# Shaping a nanobody to a Cystobacterineae acyltransferase

The site on this Cystobacterineae acyltransferase poses a mixed chemical problem. Nonpolar side chains on its strands, loops and helix lie among acidic and basic ones, so a binder must cover greasy surface without stranding charges. Structures and outcomes here all come from prediction rather than measurement.

Target sequence: MTSRSPFVRIPEVVAQLEEMGRAARPRAERAVAMVRARWQFRAVQSLGRNVAAYGPVSVHNEGEIVLGDRLTFSGGMLPSSLVCHPGGRLAIGNETQFNYGVCLEAWHSVSVGARCMFASFVRVGDRDGLHTAPIIIEDDVWVAHGAIIMPGVRVGARSVVAAGSIVTQDVPPDTLAMGNPARNMSLELVARDTGS

Starting nanobody: QVKLEESGGGSVQAGGSLRLSCAASGHISIILIMGWFRQVPGKEREGVARIITRSGKTWYADSVRDRFTISQDNAKNTVYLQMNSLKLEDTAIYYCTLLLVNLGPDNNLYEVWGQGTQVTVSS

The predicted pose of the binder on its target:
Amino acid sequence: MTSRSPFVRIPEVVAQLEEMGRAARPRAERAVAMVRARWQFRAVQSLGRNVAAYGPVSVHNEGEIVLGDRLTFSGGMLPSSLVCHPGGRLAIGNETQFNYGVCLEAWHSVSVGARCMFASFVRVGDRDGLHTAPIIIEDDVWVAHGAIIMPGVRVGARSVVAAGSIVTQDVPPDTLAMGNPARNMSLELVARDTGS
Amino acid sequence: QVKLEESGGGSVQAGGSLRLSCAASGHISIILIMGWFRQVPGKEREGVARIITRSGKTWYADSVRDRFTISQDNAKNTVYLQMNSLKLEDTAIYYCTLLLVNLGPDNNLYEVWGQGTQVTVSS
């Protein structure tokens, strides 16, 4: 009879993996990250499978947080933060990746699609003190370092938000949004413009 | 920093085919667009074909449309150019080009160019 205890201690798990193989170091590190994620996200309404947190993530949940499968949270200078206020909903789709210091805050609704990437110090908040409106970030969106997504914004699929950008208006699909305030540039038009 | 490894060039008779490859490696930011430019010595370079990595949408110069096909293997950060029904006027140096966005605090949008691959079409 072999039922694996769900309460395996983190140090014991790490020690076992380190002994098993020096060439398996990335797998050991991921196993620890997955155990950390189960603990850190214990207060969310739904946590998907194979979520890995390579550093601390601050979770403040007074509403509904739903996390998909195979999410990755990188560690670094500051913990990332998931904040959901009473009556709010924060949803993150499968395979989305977060660097350190990312802040997602939901007073009403923040929805993040699948396979998105968020660089360090990105802020996504659906309230600016005077205005609360839902944010929707569609699938395959990449948000670069220090960008801010303002309340009420929809960022269309496969779009890229450049570093330091302040996104105040919707971003169509397949679009590069850049600047403060961000301006949209269709990637299809960029690809066709070879007249340099 | 990004390094490009180009291959597949050479000489071929008119009507023949060649397949160019360009693999990106190193410290890679986000690749938005991959493609090829070409240059005949003494003339300005011109775009040949480009692909938007995320959507797979493509663009071709009128002079190569229906003869060249661009494709990608995003798992390998590699772009391919299948060149069929080659003509004498396709003789040029072909440069792999990437348009990247840096997710970090420094550079936002930049281009990387390969060293070039000679394609020679003879009658």

Numbering is sequential along each chain and follows no antibody scheme. Every swap is in the binder, and each variant is built on, and compared with, the running best, initially the starting nanobody.

## 1. S55Q

S55, in CDR2, grazes target R158 and D174. Introducing S55Q decreases the predicted affinity. The glutamine rests against D174 but no longer reaches R158, so a longer side chain may fit less well between these charges. Serine stays.

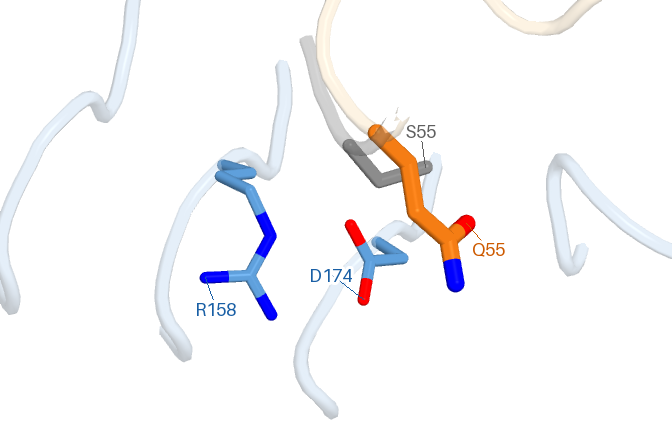
S55Q beside target R158 and D174, with the old side chain gray, the new one orange and target residues blue. Throughout, dashed lines are the polar contacts of just the one model drawn; a bond that most other predictions lack is treated as absent in the text.

## 2. I33W and P105Q

I33, in CDR1, lies against V190 and A191 of the target helix, while P105, in CDR3, meets target H145. The computed verdict on this pair is strongly detrimental, and no credible complex emerges. Tryptophan may crowd the helix, or losing proline may loosen CDR3. Both swaps are discarded.

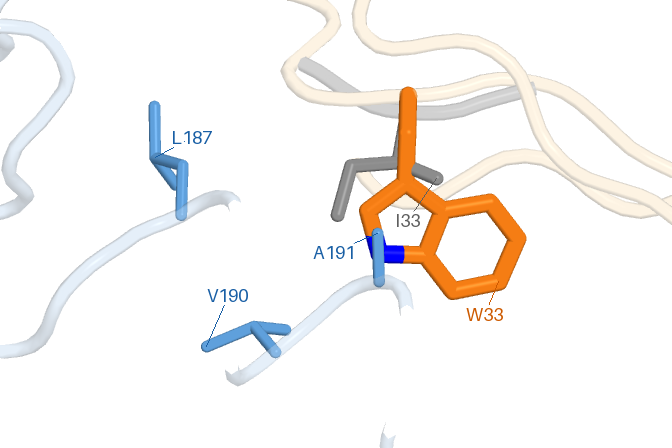
I33W overlaid on the earlier pose, near target L187, V190 and A191.

## 3. S29G

S29, in CDR1, makes no lasting contact with the target. Under S29G, the interaction is predicted to be favoured. Glycine makes no contact either, but neighbouring I30 now reaches target V160. Added backbone freedom may let the loop settle onto this nonpolar patch. The variant becomes the running best.

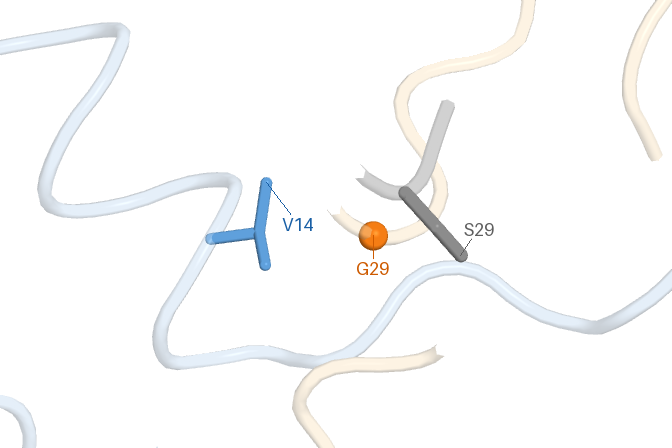
S29G near target V14, with the old binder overlaid on the new pose.

## 4. N107D and Y110I

In CDR3, N107 touches target A162, A163 and M178 and hydrogen-bonds to the A163 backbone, whereas Y110 has no regular partner. Compared with the running best, the pair produces roughly equivalent modelled binding. Neither new residue engages the target, the binder repositions, and its L103 leaves target A144. Aspartate lacks asparagine's side-chain hydrogen-bond donor, yet the lost contacts carry no evident net cost. Neither swap is kept.

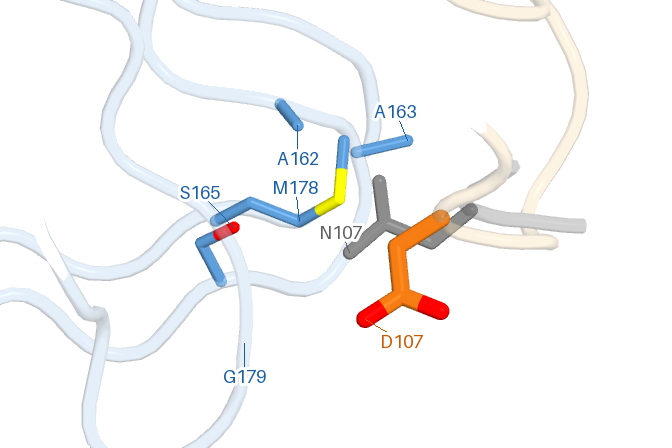
N107D near target A162, A163 and M178.

## 5. R50A and Y110I

R50, in CDR2, hydrogen-bonds to the backbone of target V190 and leans on A191, while Y110 is free of the target. The model indicates severely impaired binding for these swaps, with no dependable pose. Because Y110I was tolerated in the previous pair, suspicion falls on R50A, whose methyl group cannot donate a hydrogen bond to the helix. The variant is dropped.

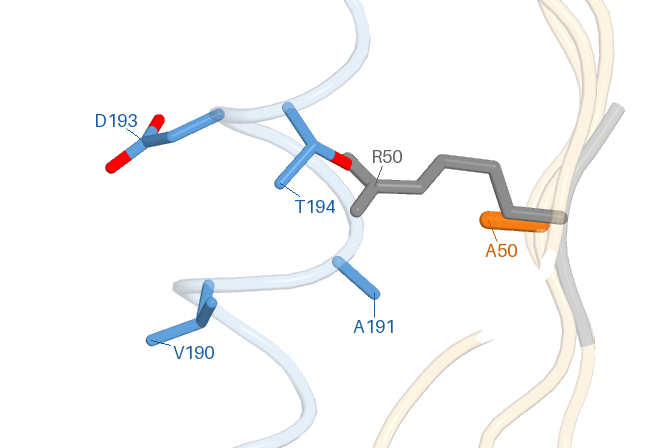
R50A near target V190, A191 and T194.

## 6. R50P, R54H and V112I

Alongside R50's bond to the helix, R54 hydrogen-bonds to the backbone of target D140 and lies against W142. V112, in CDR3, has no consistent contact. Introducing all three swaps sharply decreases the predicted affinity, and the binder cannot be placed reliably. Losing two arginine links to the target backbone is a plausible cause, though proline could also distort the binder's strand. None is retained.

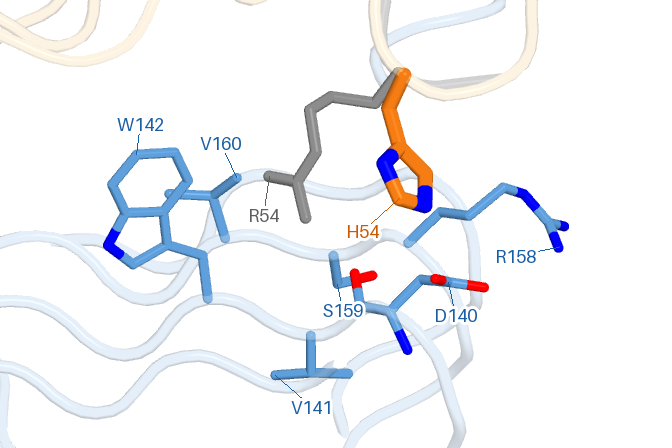
R54H overlaid on the earlier pose, near target D140, W142 and R158.

## 7. L103M

L103, in CDR3, sits against target W142 and A144. The computed verdict on L103M is essentially inconsequential. In an altered pose, methionine keeps A144, loses W142 and forms a backbone-to-backbone hydrogen bond with target H145, while binder V101 gains target A162. These gains and losses may cancel. Leucine remains.

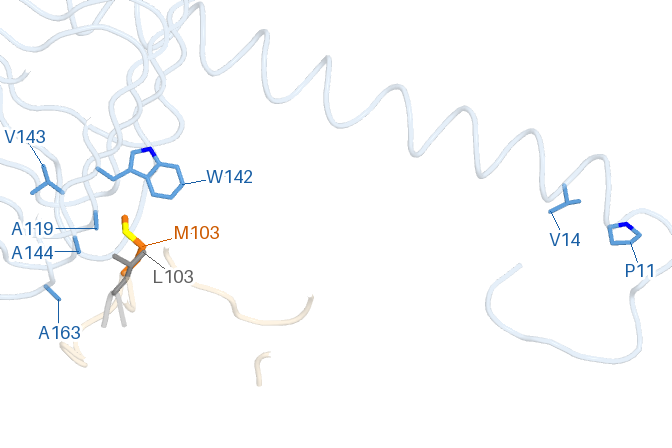
L103M near target W142, A144 and A163.

## 8. L103N, N107S and L109M

Within CDR3, L103 covers target W142 and A144, N107 engages A162, A163 and M178, and L109 touches M185. Under these three swaps, the interaction is predicted to be favoured. N103 only brushes target A144 and H145, S107 rests on A163, and M109 keeps M185. The sparser contacts do not explain the gain, and no single swap can claim it. All three enter the running best.

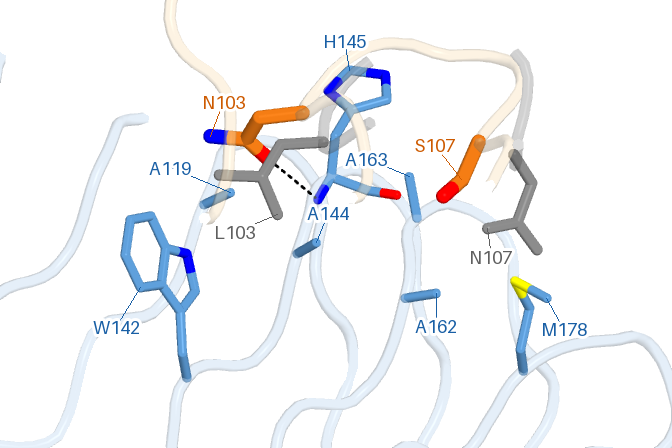
L103N and N107S near target W142, A144, H145 and A163.

## 9. L32V

L32, in CDR1, spans target V160 and L187. Compared with the running best, L32V produces looser modelled binding. Valine holds only L187, and binder R54 loses target R158, although V101 and M109 pick up target A162 and M178, respectively. The shorter side chain probably cannot bridge the two nonpolar residues. Leucine is retained.

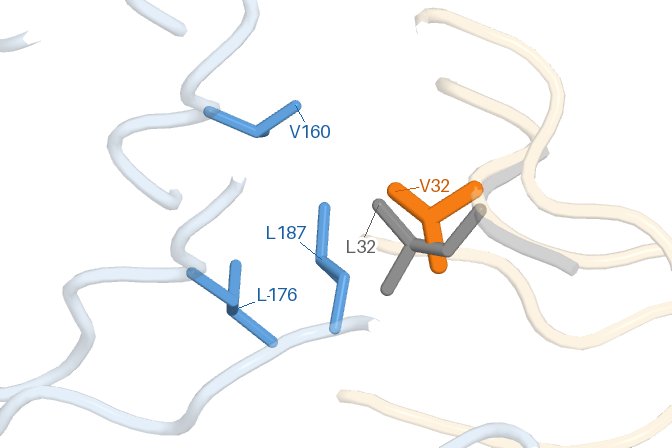
L32V near target V160, L176 and L187.

## 10. I33P and N103L

I33 lies against target V190 and A191, and N103 skims A144 and H145. The model indicates greatly impaired binding for this pair and finds no convincing arrangement. Leucine occupied position 103 in earlier docked designs, making I33P the likelier culprit: proline removes a backbone hydrogen-bond donor and could deform the end of CDR1. Neither swap is adopted.

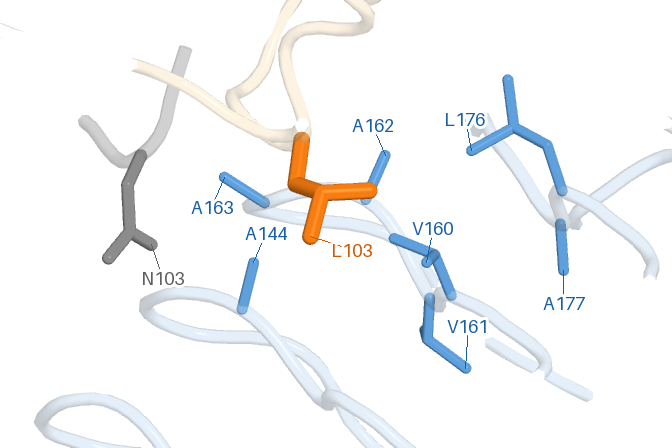
N103L overlaid on the earlier pose, near target A144, A162 and A163.

## 11. I33H, P105L and S107G

I33 contacts target V190 and A191, S107 touches A163, and P105 now has no regular partner. Introducing these swaps greatly decreases the predicted affinity and leaves the pose unresolved. Polar histidine may suit the nonpolar helix face poorly, but replacing proline and adding glycine could equally leave CDR3 too flexible. The running best stands.

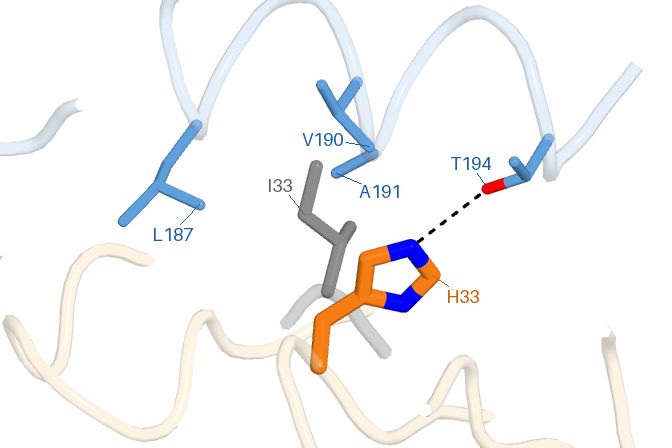
I33H near target L187, V190 and A191.

## 12. L100Y and G104I

In CDR3, L100 has no persistent target contact and G104 just reaches target A163. The computed verdict on the pair is beneficial. Y100 remains unengaged and I104 only grazes A163, but binder P105 now settles on target A163 and G164, and R50 gains a hydrogen bond to the A191 backbone. The effect seems indirect, perhaps because the bulkier residues reshape the loop. Both are carried into the running best.

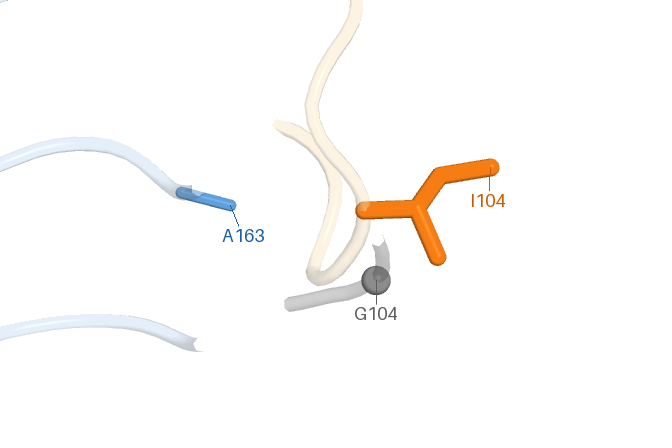
G104I beside target A163.

## 13. I33M and P105R

I33 meets target V190 and A191, while P105 rests on A163 and G164. Under these swaps, the interaction is predicted to be strongly disfavoured, with no trustworthy pose. Methionine is nonpolar but lacks isoleucine's branched shape, and arginine brings bulk and charge to a small, uncharged patch. Either could be responsible, and both are set aside.

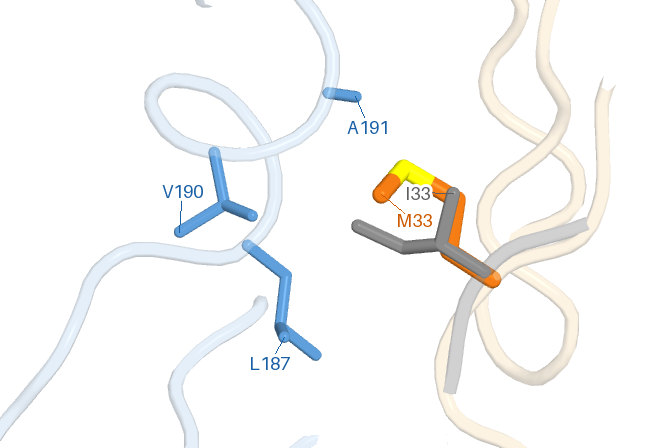
I33M overlaid on the earlier pose, near target L187, V190 and A191.

## 14. L32F, I104L and S107E

L32 bridges target V160 and L187, I104 brushes A163, and S107 lightly touches M178 and G179. Compared with the running best, these swaps produce much looser modelled binding.

The binder moves, and F32 trades target L187 for W142. L104 meets target Q97, F98, N99 and M117, while E107 hydrogen-bonds to N99 and S120. Among the losses are binder I30 on target V160, R54 on W142, and R50's bond to A191. The new contacts apparently fail to compensate, and the variant is rejected.

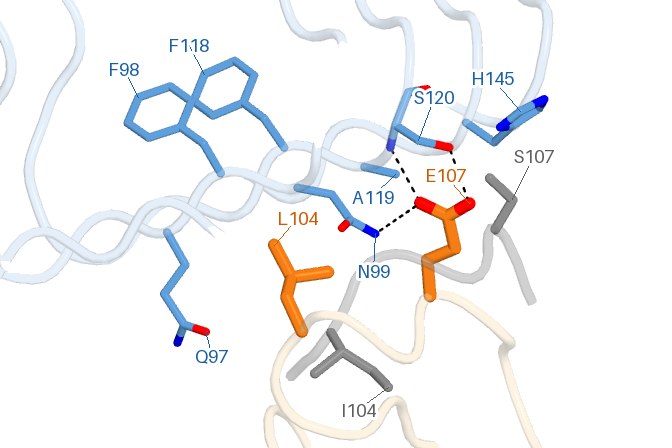
S107E and I104L near target Q97, F98, N99 and S120, with the old binder overlaid on the new pose.

## 15. I52S

I52, in CDR2, nestles against L187, E188 and A191 of the target helix. The model indicates severely impaired binding for I52S. Serine merely grazes target L189 in a displaced pose. Binder I33 leaves target V190 and A191, while R50 loses its bond to A191 and approaches the like-charged target R192. Isoleucine's nonpolar bulk probably keeps the helix in register with these neighbours, and it stays.

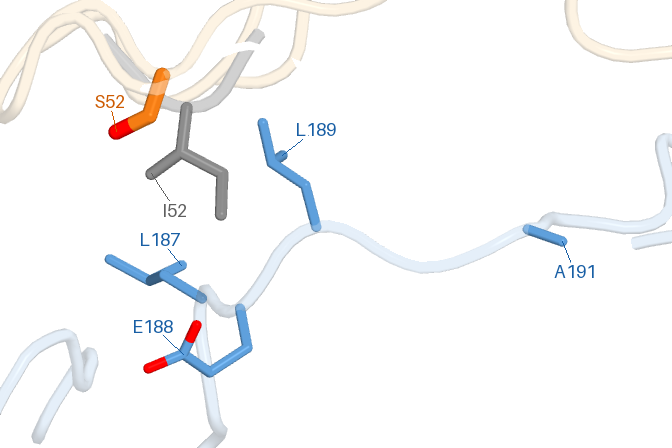
I52S near target L187, E188, L189 and A191.

## What the target asks of a binder

The best design overall is variant 12, which combines S29G, L100Y, L103N, G104I, N107S and L109M. Its interface is modelled with confidence, and its predicted binding is far better than that of the starting nanobody.

Final sequence: QVKLEESGGGSVQAGGSLRLSCAASGHIGIILIMGWFRQVPGKEREGVARIITRSGKTWYADSVRDRFTISQDNAKNTVYLQMNSLKLEDTAIYYCTLLYVNNIPDSNMYEVWGQGTQVTVSS

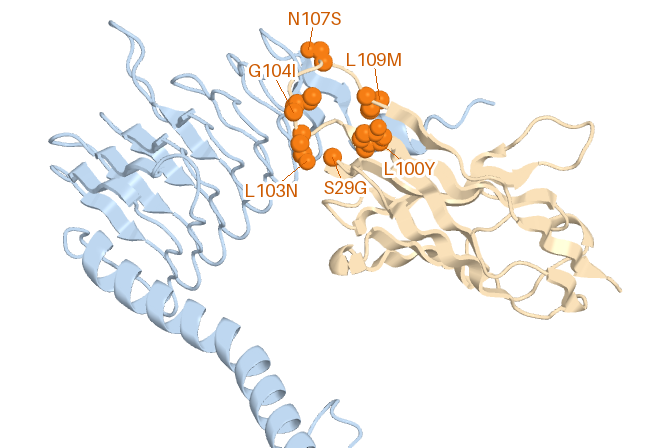
The final complex, with the target pale blue, the binder pale orange and side chains that differ from the start as orange spheres.

The predictions favour branched nonpolar side chains against the target helix and the adjoining surface. Binder I52 covers target L187, E188 and A191, I33 meets V190 and A191, and L32 bridges V160 and L187. Single swaps support isoleucine over serine at 52 and leucine over valine at 32. Every variant altering I33 fares far worse, though always with other swaps present.

Around these contacts, the predictions favour keeping binder R50 and R54, which hydrogen-bond to the target backbone at V190 and A191 and at D140, respectively; neither is tested alone. Binder K57 forms salt bridges with target D174 and E188, and F37 and W59 meet T194, but these positions are never varied. Serine is preferred to glutamine at 55.

The modelled gains come from glycine at 29 and from grouped CDR3 swaps, in a design that places binder I30 on target W142 and V160, P105 on A163 and G164, and M109 on M185. The predictions thus favour adjusting these loops while avoiding shorter side chains at 32 and 52 and, more tentatively, any replacement of I33, P105 or the two CDR2 arginines.